Student: The target is a carrier domain-containing protein from Actinomycetes.

Its sequence is: MITESDVARLLRESGLPLAEWDSSTELVLDSLTSVWLLHHLEEQYGIVVGPEDEDEVAASDSIGSLHLVLRRVQAGALEGARHVP

The starting minibinder is: SPGLSEEERERREAREIAKQAAAFTIENLPHMNNPEAIRRLIRLFSRVVNLEFLIEEMEEHLRRGEFSEDQRRAIEEFLRLLREYHEEERRRQ

Modelled complex:
């Protein structure tokens, strides 16, 4: 399960200079940072973010809100697995 | 219109974005081994970066830069996938 600490690490790997942070730390995700974040999420968590979720990720304005979006994307993969018996 | 056109300014800005994308991609390439993930990354790039400019900037890095054999191979493989995507994109329109 992805944590806020994981989110902060992924953001740093995506080129965002984070030094000190907490859940309310403001984010301004530019387009390139967002692209790299989506790539790292797929590579490290095996989750491909779909087009509708891409916009919500890019619009996230705090570490806490981004974390919640990413947890929902993870949970969506579980729901897909139980769709039809 | 008077002065530099908005189109000229937009092209300059698009070139700068492509320069930044090329440099950061090269820094991250040693960690990228999955062609399917690379193709998805290129699709995402196509929404925010001018792909012709990105190709040109990556090619310029190859001409100017000093890279290890592994780095050079990774850059060339990325360029191959990028060119393939760009050609297919042109054909679909």
């Amino acid at each position: 399960m992805i944590t806020e600490s994981d989110v902060a690490r992924l953001l740093r790997e995506s080129g965002l200079p984070l030094a000190e942070w907490d859940s309310s730390t403001e984010l301004v995700l530019d387009s390139l940072t967002s692209v790299w974040l989506l790539h790292h999420l797929e590579e490290q968590y095996g989750i491909v973010v779909g087009p509708e979720d891409e916009d919500e990720v890019a619009a996230s304005d705090s570490i806490g809100s981004l974390h919640l979006v990413l947890r929902r994307v993870q949970a969506g993969a579980l729901e897909g697995a139980r769709h039809v018996p | 219109s008077p002065g530099l056109s908005e189109e000229e300014r937009e092209r300059r800005e698009a070139r700068e974005i492509a320069k930044q994308a090329a440099a950061f991609t090269i820094e991250n390439l040693p960690h990228m081994n999955n062609p399917e993930a690379i193709r998805r990354l290129i699709r995402l790039f196509s929404r925010v970066v001018n792909l012709e400019f990105l190709i040109e900037e990556m090619e310029e890095h190859l001409r100017r830069g000093e890279f290890s054999e592994d780095q050079r191979r990774a850059i060339e493989e990325f360029l191959r996938l990028l060119r393939e995507y760009h050609e297919e994109e042109r054909r679909r329109q």

All structures and binding effects discussed here come from computational prediction, not from laboratory measurement.

What happens when the binder's alanine 37 changes to serine?

Tutor: Predicted binding is about the same, so the starting design remains our baseline. Ala37, on helix 2, only grazes the target's His39 and Glu42. Serine adds a hydrogen bond to target Glu43, with no apparent benefit.

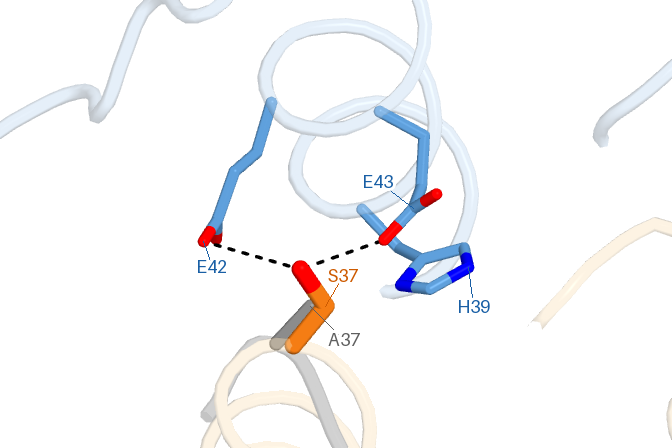
Alanine 37 to serine, with the old side chain in gray, the new one in orange, and target His39, Glu42 and Glu43 in blue. In every panel, a dashed line is a polar contact in that particular model; some don't hold up in repeat predictions, and the text doesn't count them.

Student: What about leucine 41 to tyrosine?

Tutor: The modelled interaction gets much weaker, and leucine stays. From helix 2, Leu41 rests against the target's Trp36 and His39. The mutant cannot be placed reliably on the target, so its contacts are unknown, but tyrosine's large, polar-tipped ring may not fit there.

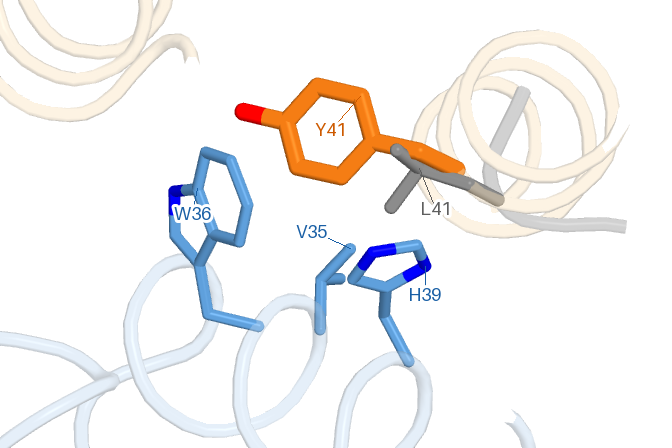
Leucine 41 to tyrosine, beside target Val35, Trp36 and His39.

Student: And glutamate 52 to serine?

Tutor: Predicted binding hardly moves, and the baseline stands. Neither side chain makes a consistent contact with the target from this helix 3 position, which probably explains the indifference.

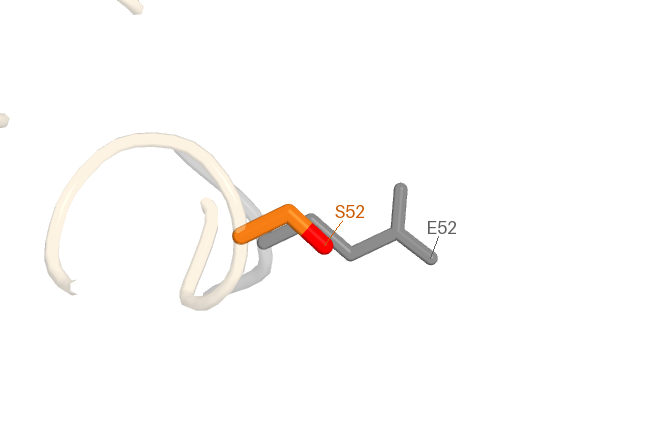
Glutamate 52 to serine, with no target residue close enough to show.

Student: How does leucine 44 to valine fare?

Tutor: It is predicted to weaken binding, so we keep leucine. Both residues meet the target's Val35 and Leu38 from helix 2, but the shorter valine may fill that hydrophobic patch less well. Elsewhere, binder Arg47 gains a salt bridge to target Asp55, while binder Arg40 stops packing against target Glu42.

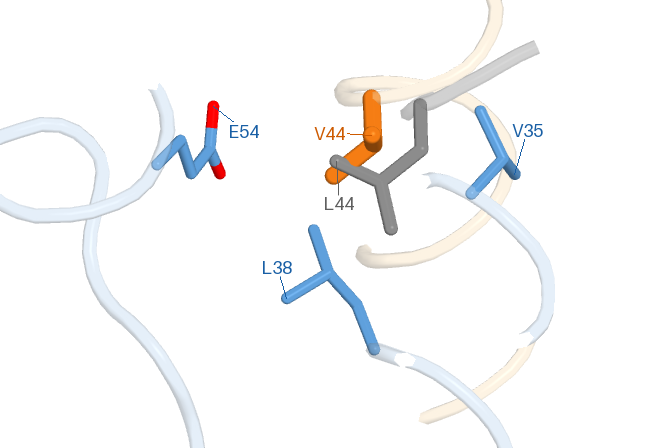
Leucine 44 to valine, near target Val35, Leu38 and Glu54.

Student: What does methionine 32 to valine do?

Tutor: The modelled interaction is essentially unchanged, and the edit is not kept. This loop residue trades contact with the target's Trp36 for contact with its His39, perhaps an even exchange.

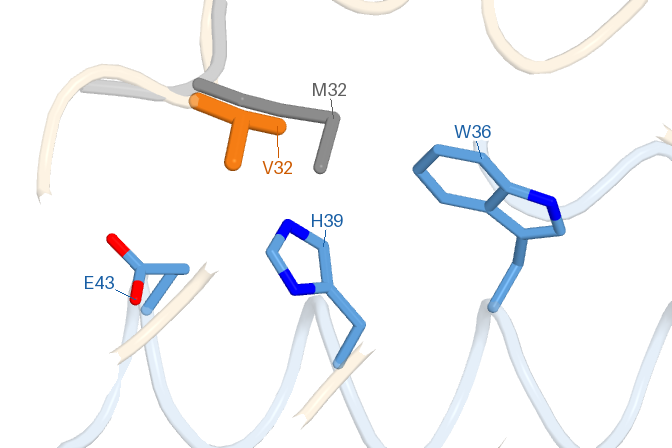
Methionine 32 to valine, with target Trp36, His39 and Glu43.

Student: Suppose we change leucine 41 to arginine?

Tutor: Predicted binding is weaker, so Leu41 remains. No dependable bound arrangement emerges to compare with leucine's packing against target Trp36 and His39. Together with tyrosine, this suggests that the site prefers a moderately sized, nonpolar side chain.

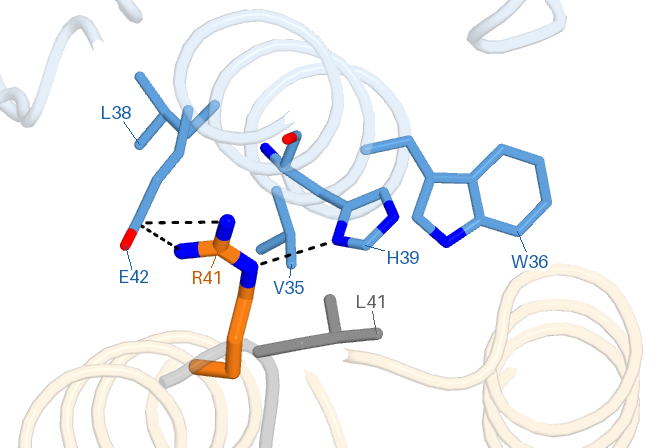
Leucine 41 to arginine, among target Val35, Trp36, Leu38, His39 and Glu42.

Student: And isoleucine 17 to glutamate?

Tutor: There is no clear change in predicted binding, and the baseline holds. Both side chains merely brush the target's Leu32 from helix 1, so there may be little contact to lose.

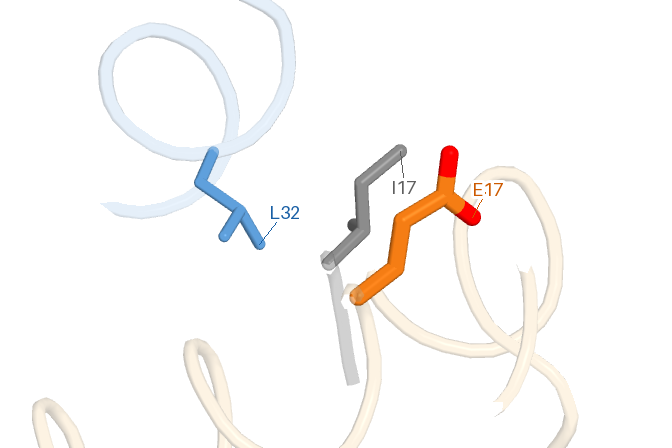
Isoleucine 17 to glutamate, near target Leu32.

Student: What about alanine 37 to arginine?

Tutor: Predicted binding is stronger, and this mutant becomes the baseline. Where alanine hardly reached the target, arginine lies against target Glu42 and forms a salt bridge with it. Length and positive charge plausibly offer what serine could not. Binder Arg47 also gains a salt bridge to target Asp55, though the binder's Phe24 and Met32 lose contact with target Gly15 and Trp36, respectively.

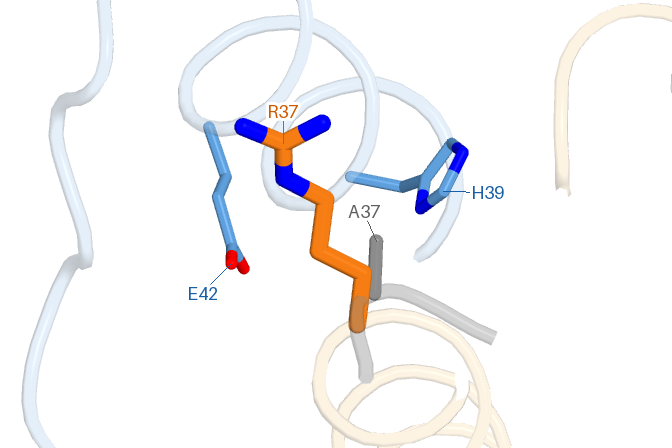
Alanine 37 to arginine, beside target His39 and Glu42.

Student: How does arginine 40 to histidine compare with that baseline?

Tutor: The modelled interaction gets weaker, so Arg40 stays. Its salt bridge from helix 2 to target Glu42 becomes a hydrogen bond, and the mostly neutral histidine probably suits that acid less well. Binder Arg37 loses its packing against target Glu42 but gains a salt bridge to Glu43. Binder Arg47 loses its bridge to target Asp55, while binder Val48 picks up target Val35.

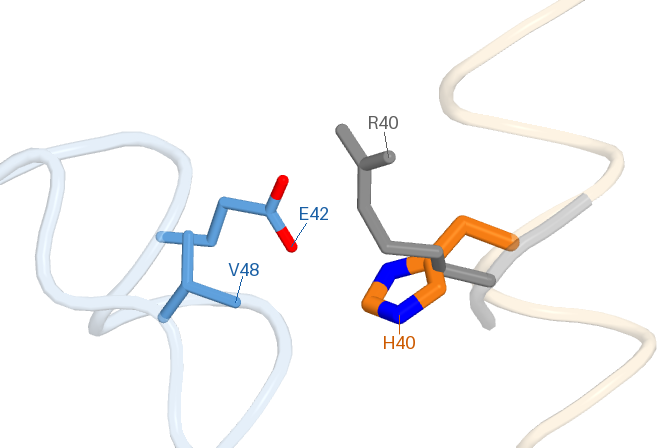
Arginine 40 to histidine, with target Glu42 and Val48.

Student: What comes of isoleucine 17 to leucine?

Tutor: This edit is predicted to strengthen binding and joins Arg37 in the baseline. Isoleucine only skims the target's Leu32, whereas leucine settles against it. The two are the same size, so branching farther from the backbone may be what brings the methyl groups within reach.

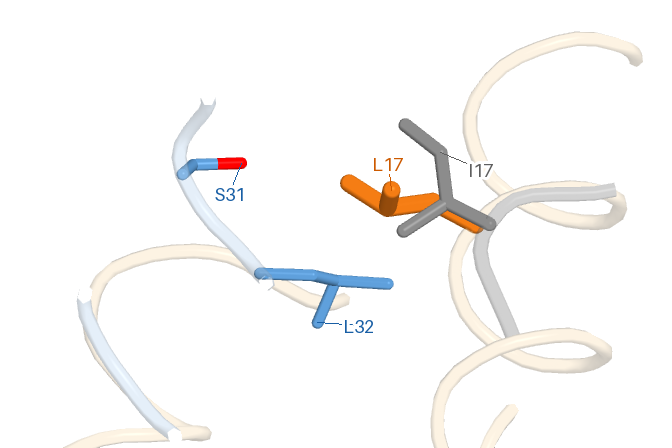
Isoleucine 17 to leucine, near target Ser31 and Leu32.

Student: And the binder's valine 48 to methionine?

Tutor: Predicted binding is far weaker, and the edit is dropped. In the baseline, this helix 2 valine sits against target Ser31 and Val35. The mutant's position on the target is uncertain, so crowding by the longer side chain is only a possible explanation.

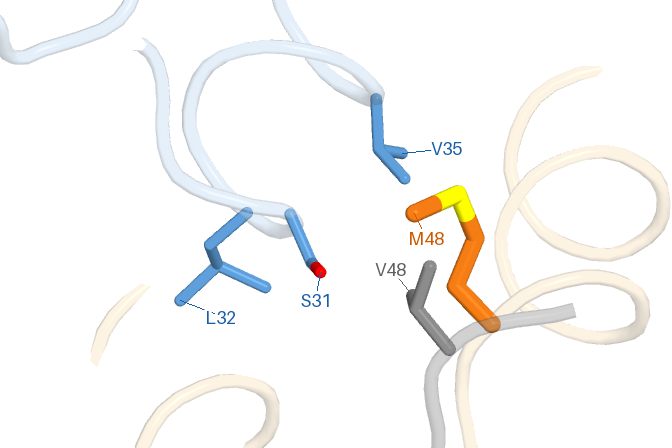
Valine 48 to methionine, beside target Ser31, Leu32 and Val35.

Student: What happens with arginine 40 to glutamine?

Tutor: It is predicted to weaken binding, so arginine is retained. Glutamine still lies against target Glu42, but a hydrogen bond replaces the salt bridge. As with histidine, the lost charge is a likely cause. The binder also loses Arg43's salt bridge to target Glu54 and Met32's contact with target His39, while its Phe24 regains target Gly15.

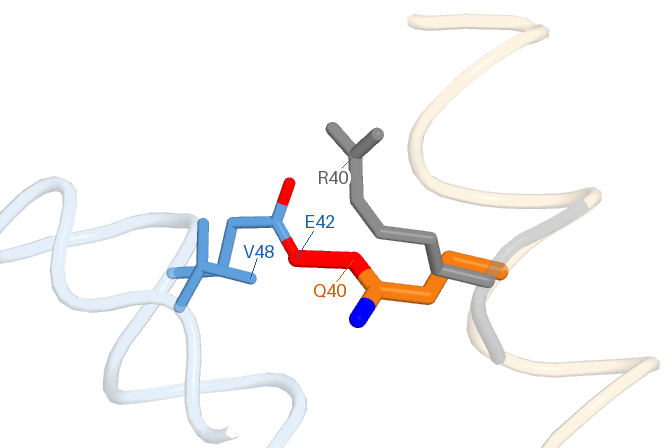
Arginine 40 to glutamine, with target Glu42 and Val48.

Student: How about phenylalanine 24 to glutamine?

Tutor: The modelled interaction gets much stronger, making this mutant the baseline. Phe24, on helix 1, leans on the target's Trp36. Glutamine keeps that contact, adds a hydrogen bond to it and also reaches target Leu32. Tryptophan is largely hydrophobic, but its ring NH can donate a hydrogen bond to an amide oxygen.

The binder's loop may contribute too: its His31 now makes a backbone hydrogen bond with target His39 and touches target His40 and Glu43. These gains apparently outweigh losing binder Met32's contact with target His39 and binder Arg37's salt bridge to target Glu42.

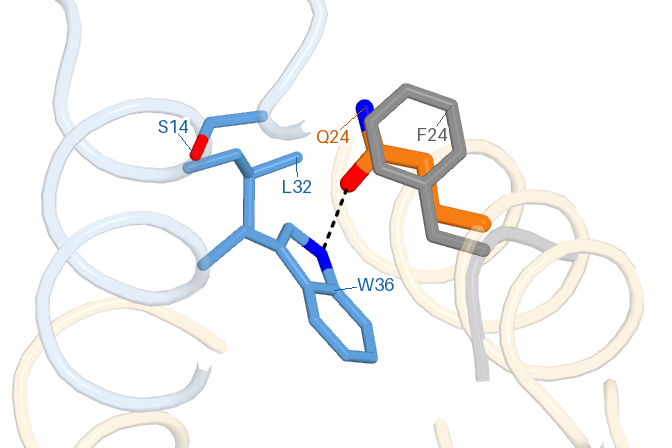
Phenylalanine 24 to glutamine, among target Ser14, Leu32 and Trp36.

Student: What does threonine 25 to tryptophan do?

Tutor: Predicted binding is weaker, so threonine stays. Either residue contacts the target's Trp36 from helix 1, but in the mutant, binder His31 loses its hold on target His39, His40 and Glu43. The bulky ring may nudge the loop away.

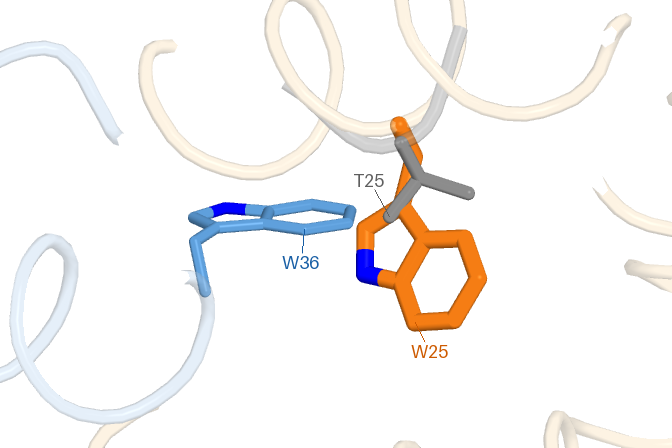
Threonine 25 to tryptophan, beside target Trp36.

Student: And alanine 21 to tryptophan?

Tutor: The modelled interaction gets far weaker, and we keep alanine. Ala21, on helix 1, tucks against the target's Leu32. Tryptophan reaches target Val35 as well, and the binder regains Met32's contact with target His39 and Arg37's salt bridge to target Glu42. However, binder Leu17 parts from target Leu32, and binder His31 from target His39 and His40. A large ring here probably disturbs the close fit of its neighbours.

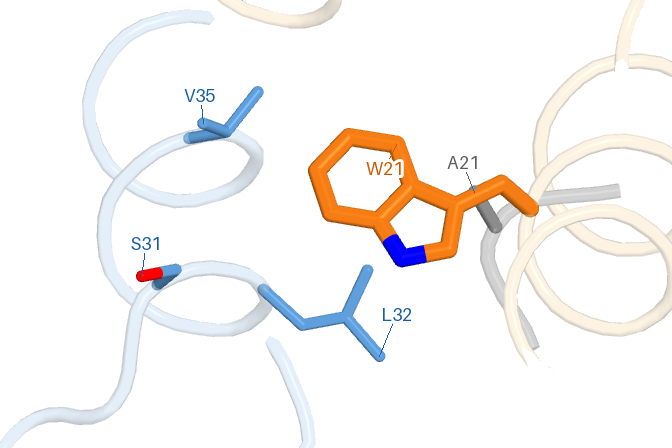
Alanine 21 to tryptophan, near target Ser31, Leu32 and Val35.

Student: What about the binder's valine 48 to threonine?

Tutor: Predicted binding stays about level, so valine remains. Threonine preserves the contact with target Ser31 and adds a hydrogen bond to it. Since it is shaped like valine and methionine is not, compactness seems to matter more here than polarity.

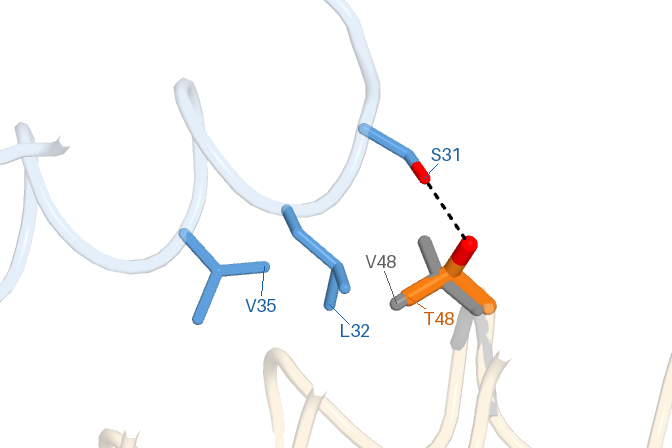
Valine 48 to threonine, with target Ser31, Leu32 and Val35.

Student: Which design comes out best overall?

Tutor: The one combining alanine 37 to arginine, isoleucine 17 to leucine and phenylalanine 24 to glutamine. Its predicted binding is much stronger than the starting design's, and its interface is modelled with confidence.

Its sequence is: SPGLSEEERERREARELAKQAAAQTIENLPHMNNPERIRRLIRLFSRVVNLEFLIEEMEEHLRRGEFSEDQRRAIEEFLRLLREYHEEERRRQ

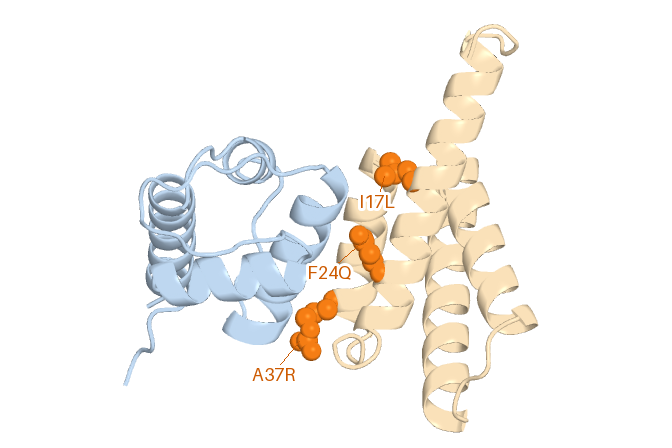
The final complex, with the target in pale blue, the binder in pale orange and the side chains that differ from the start as orange spheres.

Student: So what does this target want from a binder?

Tutor: The predictions favor close packing over the target's Leu32, Val35, Trp36 and Leu38. The binder's helix 2 supplies hydrophobic Leu41, Leu44 and Phe45. Helix 1 adds Leu17, small residues at 21 and 25, and Gln24, which both packs and hydrogen-bonds against target Trp36. In the loop, binder His31 meets target His39, His40 and Glu43.

Around that core, they favor positive charge: binder Arg37 and Arg40 by target Glu42, and binder Arg43 and Arg47 by target Glu54, with Arg47 also reaching Asp55. Binder position 48 is best kept compact, as valine or threonine.

They disfavor tryptophan at binder positions 21 and 25, histidine or glutamine at 40, tyrosine or arginine at 41, valine at 44 and methionine at 48. An extra hydrogen bond alone, as with serine at 37 or threonine at 48, need not strengthen predicted binding.